Q: The target is RNA polymerase subunit sigma-24 from Actinomycetota: MLFTVAYEMLGSAADAEDVLQETWLRWVGVDLDEVRDHRAYLVRITTRQALARLRTLGRRKESYVGPWLPEPLLTSPDVAEDVELAESVSMAMLLVLETLQPTERAVFVLREVFDLDYDEIAEAVGKTQAAVRQIAHRARAHVAARRPRGPVSPAESRDALAAFQRAVDTGDLQSLLNILAPDVVLLTDGGGIKQAALAPIVGAENVATVLSRISGTRSLVAAQVNGYPALVVRIEGELDTVVALRIEGGLITGLYAVRNPEKLSHMEQETSLHR

The starting design is a 94-residue minibinder: FRFRRFSRRFRSSDEDFRNLLSLLRRFLESGDPELVEEFVVAFIEQFGDLFESDEDKREFEEEVARKAREAAKSDPEEKEQFVMFLFIFFAYFF

A model of the two together, with the target as the first chain:
């Protein structure tokens, strides 16, 4: 739970782990006999540390080279079986959460993903219960306007990824155009370290053209990433790229390619996510 | 060892949660590896369904108990790193 809260707030496993270490330091010094609700105590500290780090991360994002994408997590198949959890940690949803203000993101995550009572949330974010209810209402409306329409079943995700993988492997432009939405967006995060487009690539023809130029001795392997099938791209045995999908109405509406090597370290082992 | 994830949200009682934290705190203070063994038993009672098999549970118990005995003989800094590792591991489930 605590890791998943921090990760959904920050979009970064490295930053979430730092928040957990800061939570540890606070826990070491607390008198457990004076704490009335130990779980709520740790949630409060974790949330407050994550909020403080969001402000720092916001400054780092202002100077970031190209699109900033969430750090992808290799996940076990059971995360995909919890449709609500999988949606909440999906690359598409994490990008929607990036458009919320820090406190709005915290309230949304704690209420909608973790089903905490408004009094617990109010204590965690340092607001009144009435303020939290109002923030939660605005955050729900904000997310509803931007989220992928409808949940995507595991079978739909697998089928979409398999079609995408075949289309990329063959380099067939018409096959790519058949699976891409007209207004599809490709975001590529190289972090200023790997070559990547510095701006979004928009439109099915533009995206298909870029993807059809993929050639060479790449391996494309399916894995569970943030609760969904994604492509892991290896070049000469080395992890190069993770490609996640946004799917609506059987079409790909978003492609999220993480190439920044600083964001790929957690792809070597599965990460546990819990509500 | 490997964990099987369930879609269910786990909620321990506050007393169960406090007990797990207390065992880690007491190990940090005393260096008694039996406290970590008690922590592992209590953890498996609450989260045992997350393990893929009984073999994975046993491997977890054995490995953590072994590391606790090694940490108990180590300097205070290495013991603190072990307890921090368990706390962060625990934080993935709570």
């Amino acid at each position: 739970m605590l890791f998943t809260v921090a990760y959904e707030m920050l979009g970064s496993a490295a930053d979430a782990e730092d928040v957990l270490q800061e939570t540890w330091l606070r826990w070491v010094g607390v008198d457990l006999d004076e704490v009335r609700d130990h779980r709520a105590y740790l949630v409060r500290i974790t949330t407050r540390q994550a909020l403080a780090r969001l402000r720092t991360l916001g400054r780092r994002k202002e100077s970031y080279v190209g699109p900033w994408l969430p750090e992808p997590l290799l996940t076990s198949p059971d995360v995909a079986e919890d449709v609500e959890l999988a949606e909440s940690v999906s690359m598409a949803m994490l990008l929607v959460l990036e458009t919320l203000q820090p406190t709005e993101r915290a309230v949304f995550v704690l209420r909608e993903v973790f089903d905490l009572d408004y009094d617990e949330i109010a204590e965690a974010v340092g607001k009144t219960q009435a303020a939290v209810r109002q923030i939660a209402h605005r955050a729900r409306a904000h997310v509803a306007a931007r989220r992928p329409r409808g949940p995507v079943s595991p079978a739909e995700s697998r089928d979409a990824l398999a079609a995408f993988q075949r289309a990329v492997d063959t380099g067939d432009l018409q096959s790519l155009l058949n699976i891409l939405a007209p207004d599809v967006v490709l975001l590529t995060d190289g972090g200023g370290i790997k070559q990547a487009a510095l701006a979004p690539i928009v439109g099915a023809e533009n995206v298909a053209t870029v993807l059809s130029r993929i050639s060479g001795t790449r391996s494309l392997v399916a894995a569970q990433v943030n609760g969904y099938p994604a492509l892991v791209v290896r070049i000469e045995g080395e992890l190069d790229t993770v490609v996640a999908l946004r799917i609506e109405g059987g079409l790909i509406t978003g492609l999220y390619a993480v190439r920044n090597p600083e964001k790929l370290s957690h792809m070597e082992q599965e990460t546990s996510l819990h509500r | 060892f490997r964990f099987r994830r369930f879609s269910r949200r786990f909620r321990s009682s506050d007393e169960d949660f406090r007990n797990l934290l207390s065992l880690l705190r007491r190990f940090l203070e005393s260096g008694d590896p039996e406290l970590v063994e008690e922590f592992v038993v209590a953890f498996i009672e609450q989260f045992g369904d997350l393990f893929e098999s009984d073999e994975d549970k046993r491997e977890f118990e054995e490995e953590v108990a072994r590391k606790a005995r090694e940490a108990a003989k180590s300097d205070p800094e290495e013991k603190e790193q072990f307890v921090m590792f368990l706390f962060i591991f625990f934080a993935y489930f709570f």

How does it sit on the target?

A: Every structure and outcome here is a prediction, with no experimental measurement behind it. The binder's fourth helix lays Phe87, Ile88 and Ala91 across a largely hydrophobic patch that includes target Leu2, Leu20, Trp24, Trp27 and Leu42. Its first helix meets target Trp27, His38 and Arg39, and its N-terminal loop reaches target Asp78 and the target's C-terminal tail.

Q: What happens with the binder mutations Ile44 to Val and Ala91 to Leu?

A: Ile44 has no lasting contact, while Ala91 touches target Leu2 and Leu20 and forms backbone hydrogen bonds with target Leu2 and Phe3. The pair is predicted to improve binding, and this candidate becomes the current lead. Leu91 also reaches target Thr23, and binder Phe94 settles against target Arg39 and Leu42. Val44 stays out of contact, so leucine filling spare room is the likelier cause, though neither mutation is tested alone.

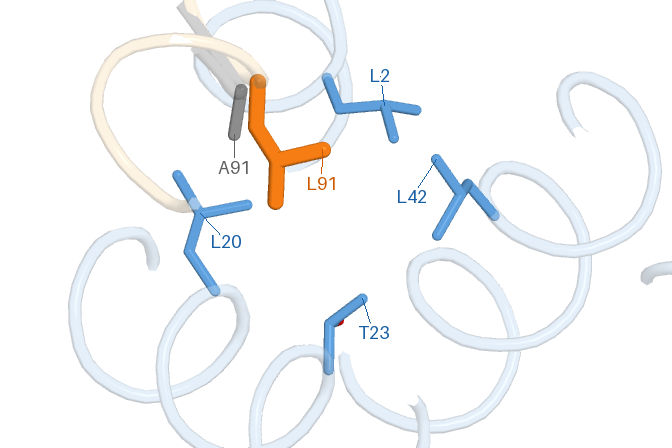
Binder Ala91 to Leu, with the old side chain gray, the new one orange, and target Leu2, Leu20, Thr23 and Leu42 blue. In every panel, a dashed line is a polar contact in that particular model; some don't hold up in repeat predictions, and the text doesn't count them.

Q: Building on that, what about Phe87 to Leu with Phe94 to Tyr?

A: Phe87 lies among target Thr23, Trp24, Trp27 and Leu42, and Phe94 against target Leu2, Arg39 and Leu42. Predicted affinity falls sharply. No reliable bound arrangement emerges, so new contacts are unknown, but losing an aromatic ring beside the tryptophans is a plausible cost.

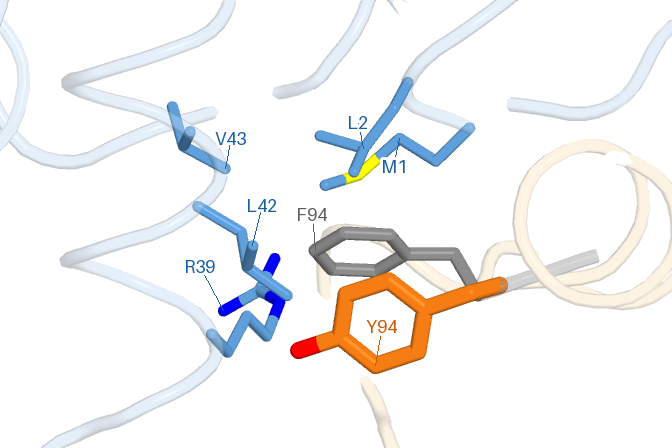
Binder Phe94 to Tyr, near target Leu2, Arg39 and Leu42.

Q: And Ser7 to Arg with Leu28 to Asp?

A: Ser7 rests on target Asp82, and Leu28 grazes target Trp24 and Val28. This candidate is a far poorer predicted binder. Neither new residue holds a contact, and binder Arg25 stops packing against target Val28. Aspartate may be a poor neighbour for that nonpolar surface.

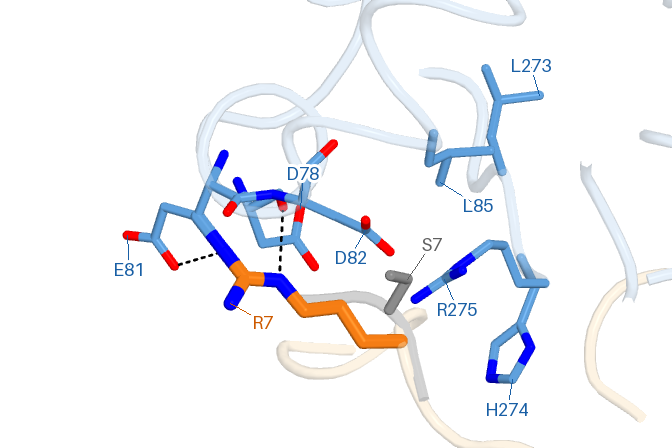
Binder Ser7 to Arg, near target Asp78, Glu81 and Asp82.

Q: How do Glu80 to Asp and Phe87 to Tyr fare?

A: Glu80 only brushes target Trp24, whereas Phe87 sits against both target Trp24 and Trp27. The candidate underperforms badly in silico and cannot be placed with confidence. Tyrosine adds a hydroxyl, which may be costly to bury there without a hydrogen-bond partner.

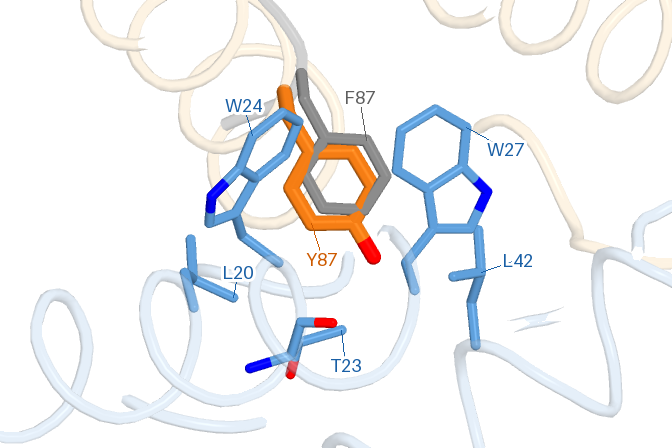
Binder Phe87 to Tyr, overlaid on the earlier pose, with target Thr23, Trp24, Trp27 and Leu42.

Q: What do Arg5 to Gln and Leu21 to Ala do?

A: Arg5 makes a backbone hydrogen bond to target Asp78, and Leu21 leans on target Trp27 and His38. Together the mutations are predicted to impair binding greatly. The binder shifts, Gln5 merely skims target Leu273, and Ala21 keeps only target Trp27. Shortening residue 21 may remove support for the first helix.

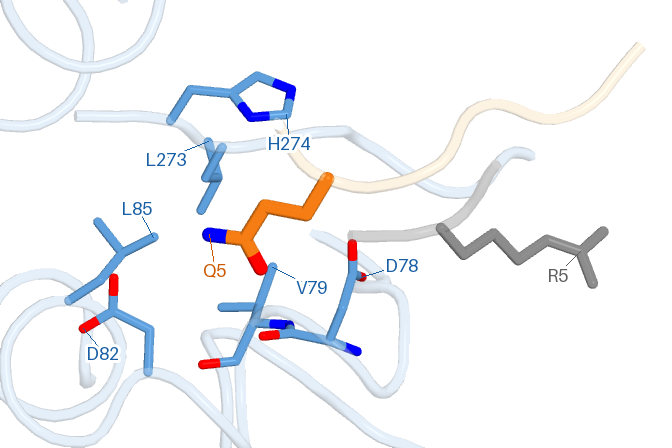
Binder Arg5 to Gln, with the old binder overlaid on the new pose, near target Asp78 and Leu273.

Q: What about Asp14 to Arg with Met84 to Tyr?

A: Asp14 hydrogen-bonds to target His38 but lies near the like-charged target Asp37. Met84 touches target Trp24. Predicted affinity falls steeply. Arg14 gains a salt bridge to Asp37 but gives up the His38 bonds, while Tyr84 reaches target Gln21, which binder Ile88 loses. The hydrogen bonds may matter more than charge matching, or tyrosine may crowd its neighbours.

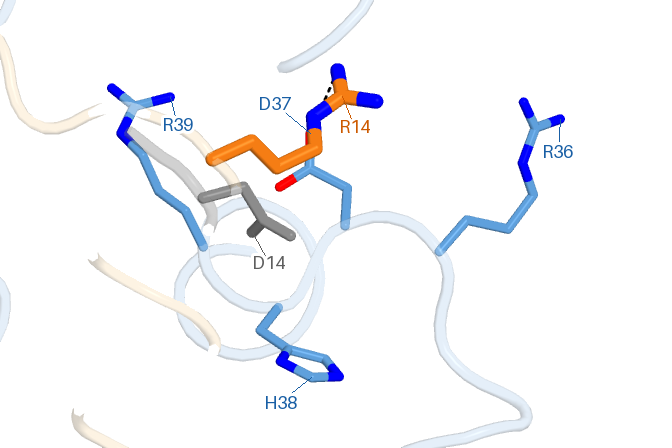
Binder Asp14 to Arg, beside target Asp37 and His38.

Q: And Phe6 to Asn with Leu91 to Phe?

A: Phe6 lightly touches target His274, and Leu91 fits against target Leu2, Leu20 and Thr23. The result is a much poorer predicted binder. Asn6 grazes target Asp78 and Glu81. Phe91 adds target Leu42, but binder Phe87 loses that residue and binder Tyr92 loses target Met1 and Leu20, suggesting that the ring is too bulky.

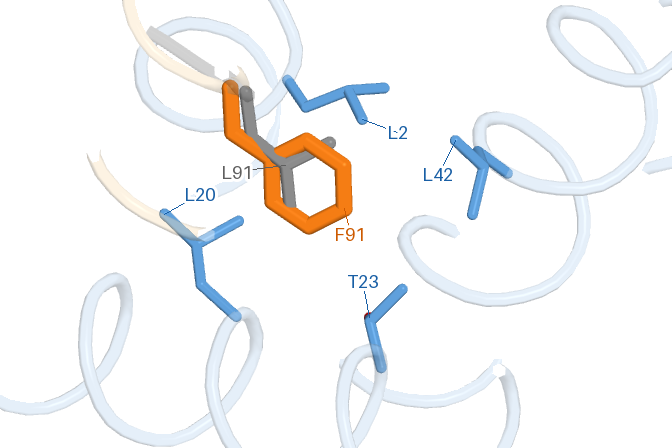
Binder Leu91 to Phe, among target Leu2, Leu20, Thr23 and Leu42.

Q: What comes of Arg18 to Tyr with Phe94 to Asp?

A: Arg18 forms a salt bridge with target Asp33 and touches target His38, while Phe94 covers target Leu2, Arg39 and Leu42. This candidate underperforms severely in silico, with no trustworthy pose. Removing the salt bridge or bringing a charge near the leucines could be responsible.

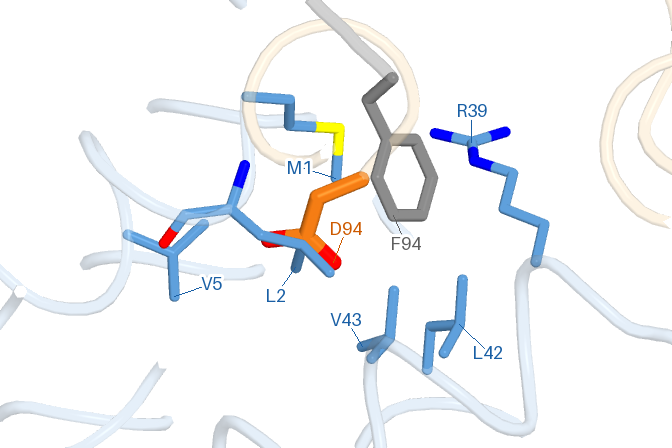
Binder Phe94 to Asp, overlaid on the earlier pose, with target Leu2, Arg39 and Leu42.

Q: How about Phe87 to Met with Leu91 to Ser?

A: Phe87 and Leu91 together span the target's hydrophobic patch, from Trp27 to Leu2. The mutations are predicted to impair binding heavily, and the binder's placement becomes uncertain. A flexible chain and a small polar group probably cover this surface poorly.

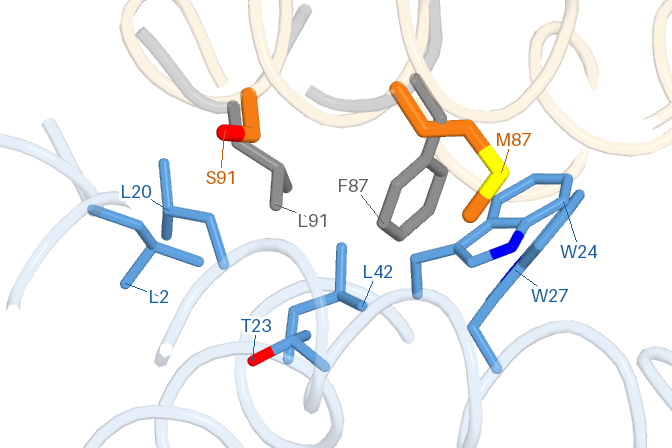
Binder Phe87 to Met and Leu91 to Ser, overlaid on the earlier pose, with target Leu2, Leu20, Trp24 and Trp27.

Q: And Val83 to Leu with Leu91 to Ala?

A: Val83 touches target Trp24, and Leu91 meets target Leu2, Leu20 and Thr23. Predicted affinity falls a long way. The binder moves, and although Leu83 keeps Trp24, Ala91 loses Thr23 and binder Tyr92 leaves Leu20. This again points to leucine's value at 91, though Leu83 may contribute.

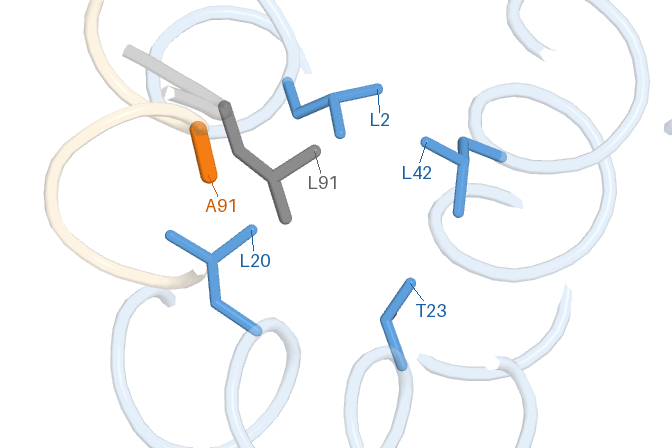
Binder Leu91 to Ala, near target Leu2, Leu20 and Thr23.

Q: What do Phe17 to Leu and Phe94 to Val do?

A: Phe17 rests on target Arg39, which Phe94 also touches along with target Leu2 and Leu42. Predicted affinity rises, so both mutations join Val44 and Leu91 in the current lead. Leu17 contacts target His38 as well as Arg39. Val94 gives up the ring's packing and takes over a backbone hydrogen bond to target Met1 from binder Leu91, which now reaches Leu42. Smaller side chains may let the helices seat better, but the credit cannot be divided.

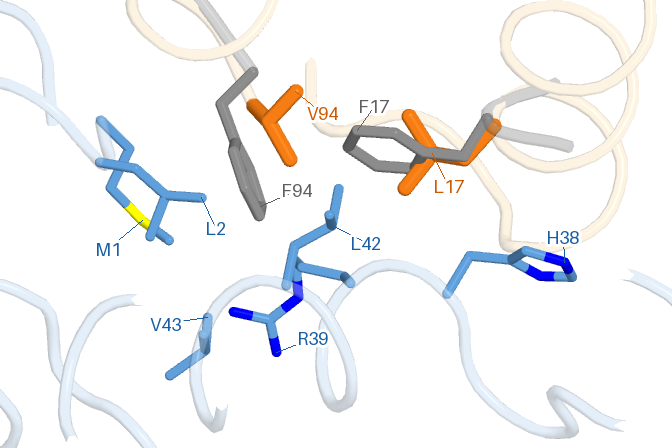
Binder Phe17 to Leu and Phe94 to Val, with target Met1, His38, Arg39 and Leu42.

Q: From there, what about Asp14 to Glu with Val94 to Leu?

A: Asp14 hydrogen-bonds to target His38, and Val94 to the backbone of target Met1. Predicted affinity is about the same, so the current lead stays. Glu14 preserves the His38 bonds, and Leu94 exchanges the backbone bond for contact with target Leu2 and Leu42, perhaps an even trade.

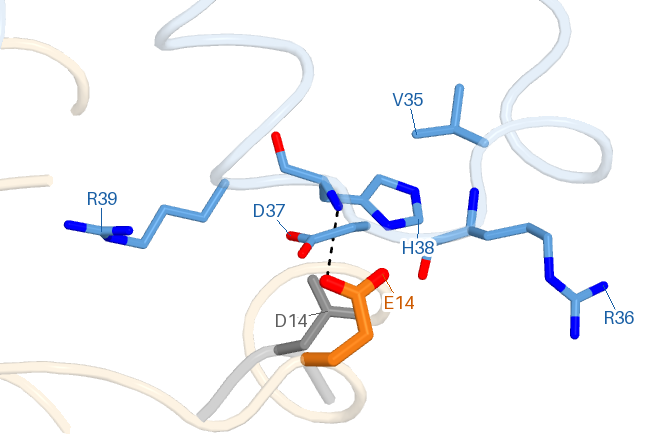
Binder Asp14 to Glu, beside target Asp37, His38 and Arg39.

Q: And Arg5 to Phe with Phe6 to Gly?

A: Arg5 bonds through its backbone to target Asp78 and touches target Glu81, while Phe6 lies on target His274. The candidate roughly matches the current lead in silico and is not kept. Phe5 makes only glancing contacts and Gly6 none that persist, suggesting that these loop positions contribute little.

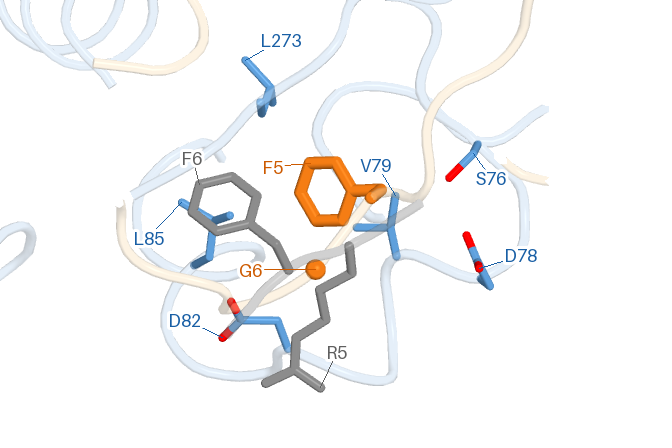
Binder Arg5 to Phe and Phe6 to Gly, with the old binder overlaid on the new pose, near target Ser76, Asp78, Val79 and Leu273.

Q: What if Phe6 to Gly comes with Asp14 to Glu?

A: Phe6 contacts target His274, and Asp14 holds target His38. Predicted binding hardly changes, and the current lead stands. Gly6 brushes target Asp78, and Glu14 again keeps the His38 bonds. Binder Arg18 loses its salt bridge to target Asp33, so that pairing may be dispensable.

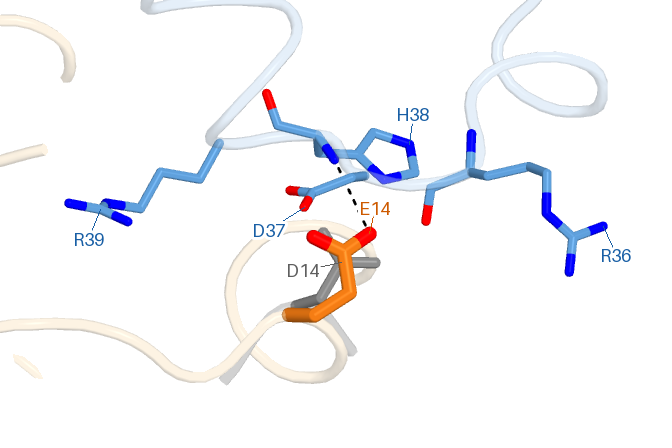
Binder Asp14 to Glu, with target Arg36, Asp37, His38 and Arg39.

Q: How do Arg5 to Phe and Val83 to Ala fare?

A: Arg5 meets target Asp78 and Glu81, and Val83 meets target Trp24. This is a comparable predicted binder, and neither mutation is carried forward. The pose shifts and Phe5 skims target Leu74 and Val79, but Ala83 still reaches Trp24, so a small side chain seems sufficient there.

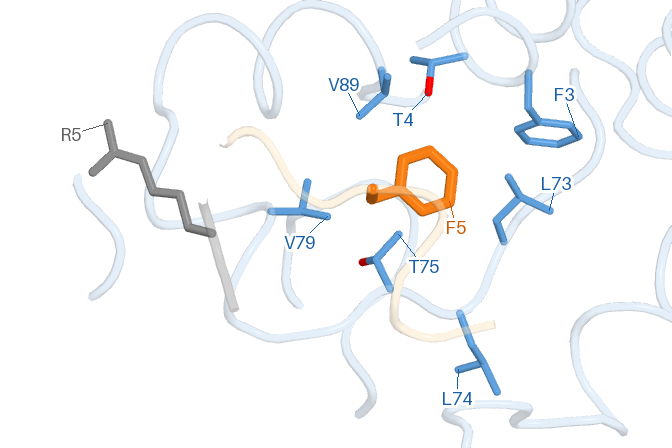
Binder Arg5 to Phe, with the old binder overlaid on the new pose, near target Leu74 and Val79.

Q: What about Glu15 to Ser with Tyr92 to Arg?

A: Glu15 has no stable contact. Tyr92 touches target Phe3, Leu20 and Ser272 and shares a backbone hydrogen bond with target Met1. Predicted affinity holds about level, leaving the current lead in place. Ser15 stays clear of the target, while Arg92 keeps Met1 and Phe3 and bonds to the backbone of Ser272, possibly offsetting the lost packing.

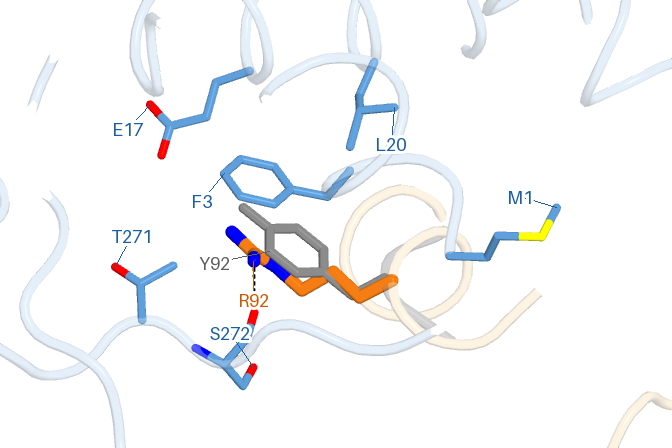
Binder Tyr92 to Arg, near target Met1, Phe3, Leu20 and Ser272.

Q: Which design is best overall?

A: The one carrying Phe17 to Leu, Ile44 to Val, Ala91 to Leu and Phe94 to Val. It is a far better predicted binder than the start, with a confidently modelled interface.

Its sequence is: FRFRRFSRRFRSSDEDLRNLLSLLRRFLESGDPELVEEFVVAFVEQFGDLFESDEDKREFEEEVARKAREAAKSDPEEKEQFVMFLFIFFLYFV

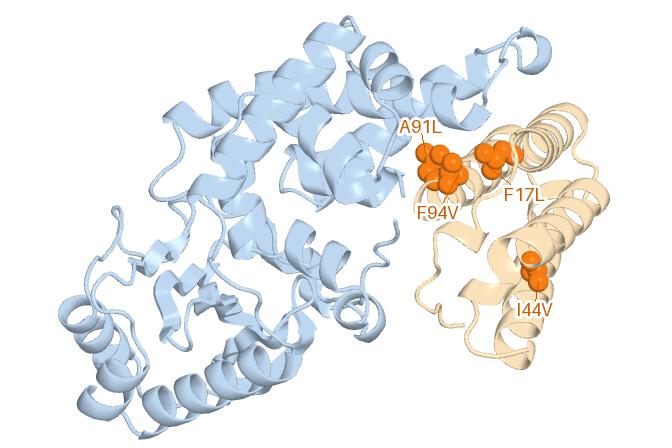
The whole final complex, with the target pale blue, the binder pale orange, and side chains that differ from the start as orange spheres.

Q: What does this target want from a binder?

A: The mutations come in pairs, so single-position lessons are inferences. The predictions favor closely fitted hydrophobic side chains on the fourth helix: phenylalanine at 87 against target Trp24 and Trp27, and leucine at 91 against target Leu2, Leu20, Thr23 and Leu42. On the first helix, they favor aspartate or glutamate at 14 to hydrogen-bond with target His38, and leucines at 17 and 21. Binder Arg25 bonds to the target backbone around Trp27 but is never varied. Valine or leucine suits position 94, and positions 5, 6, 83 and 92 tolerate some change.

The predictions disfavor candidates that replace Phe87, make 91 smaller or bulkier, trim Leu21, reverse the charge at 14, or put aspartate beside the target's hydrophobic surface at 28 or 94.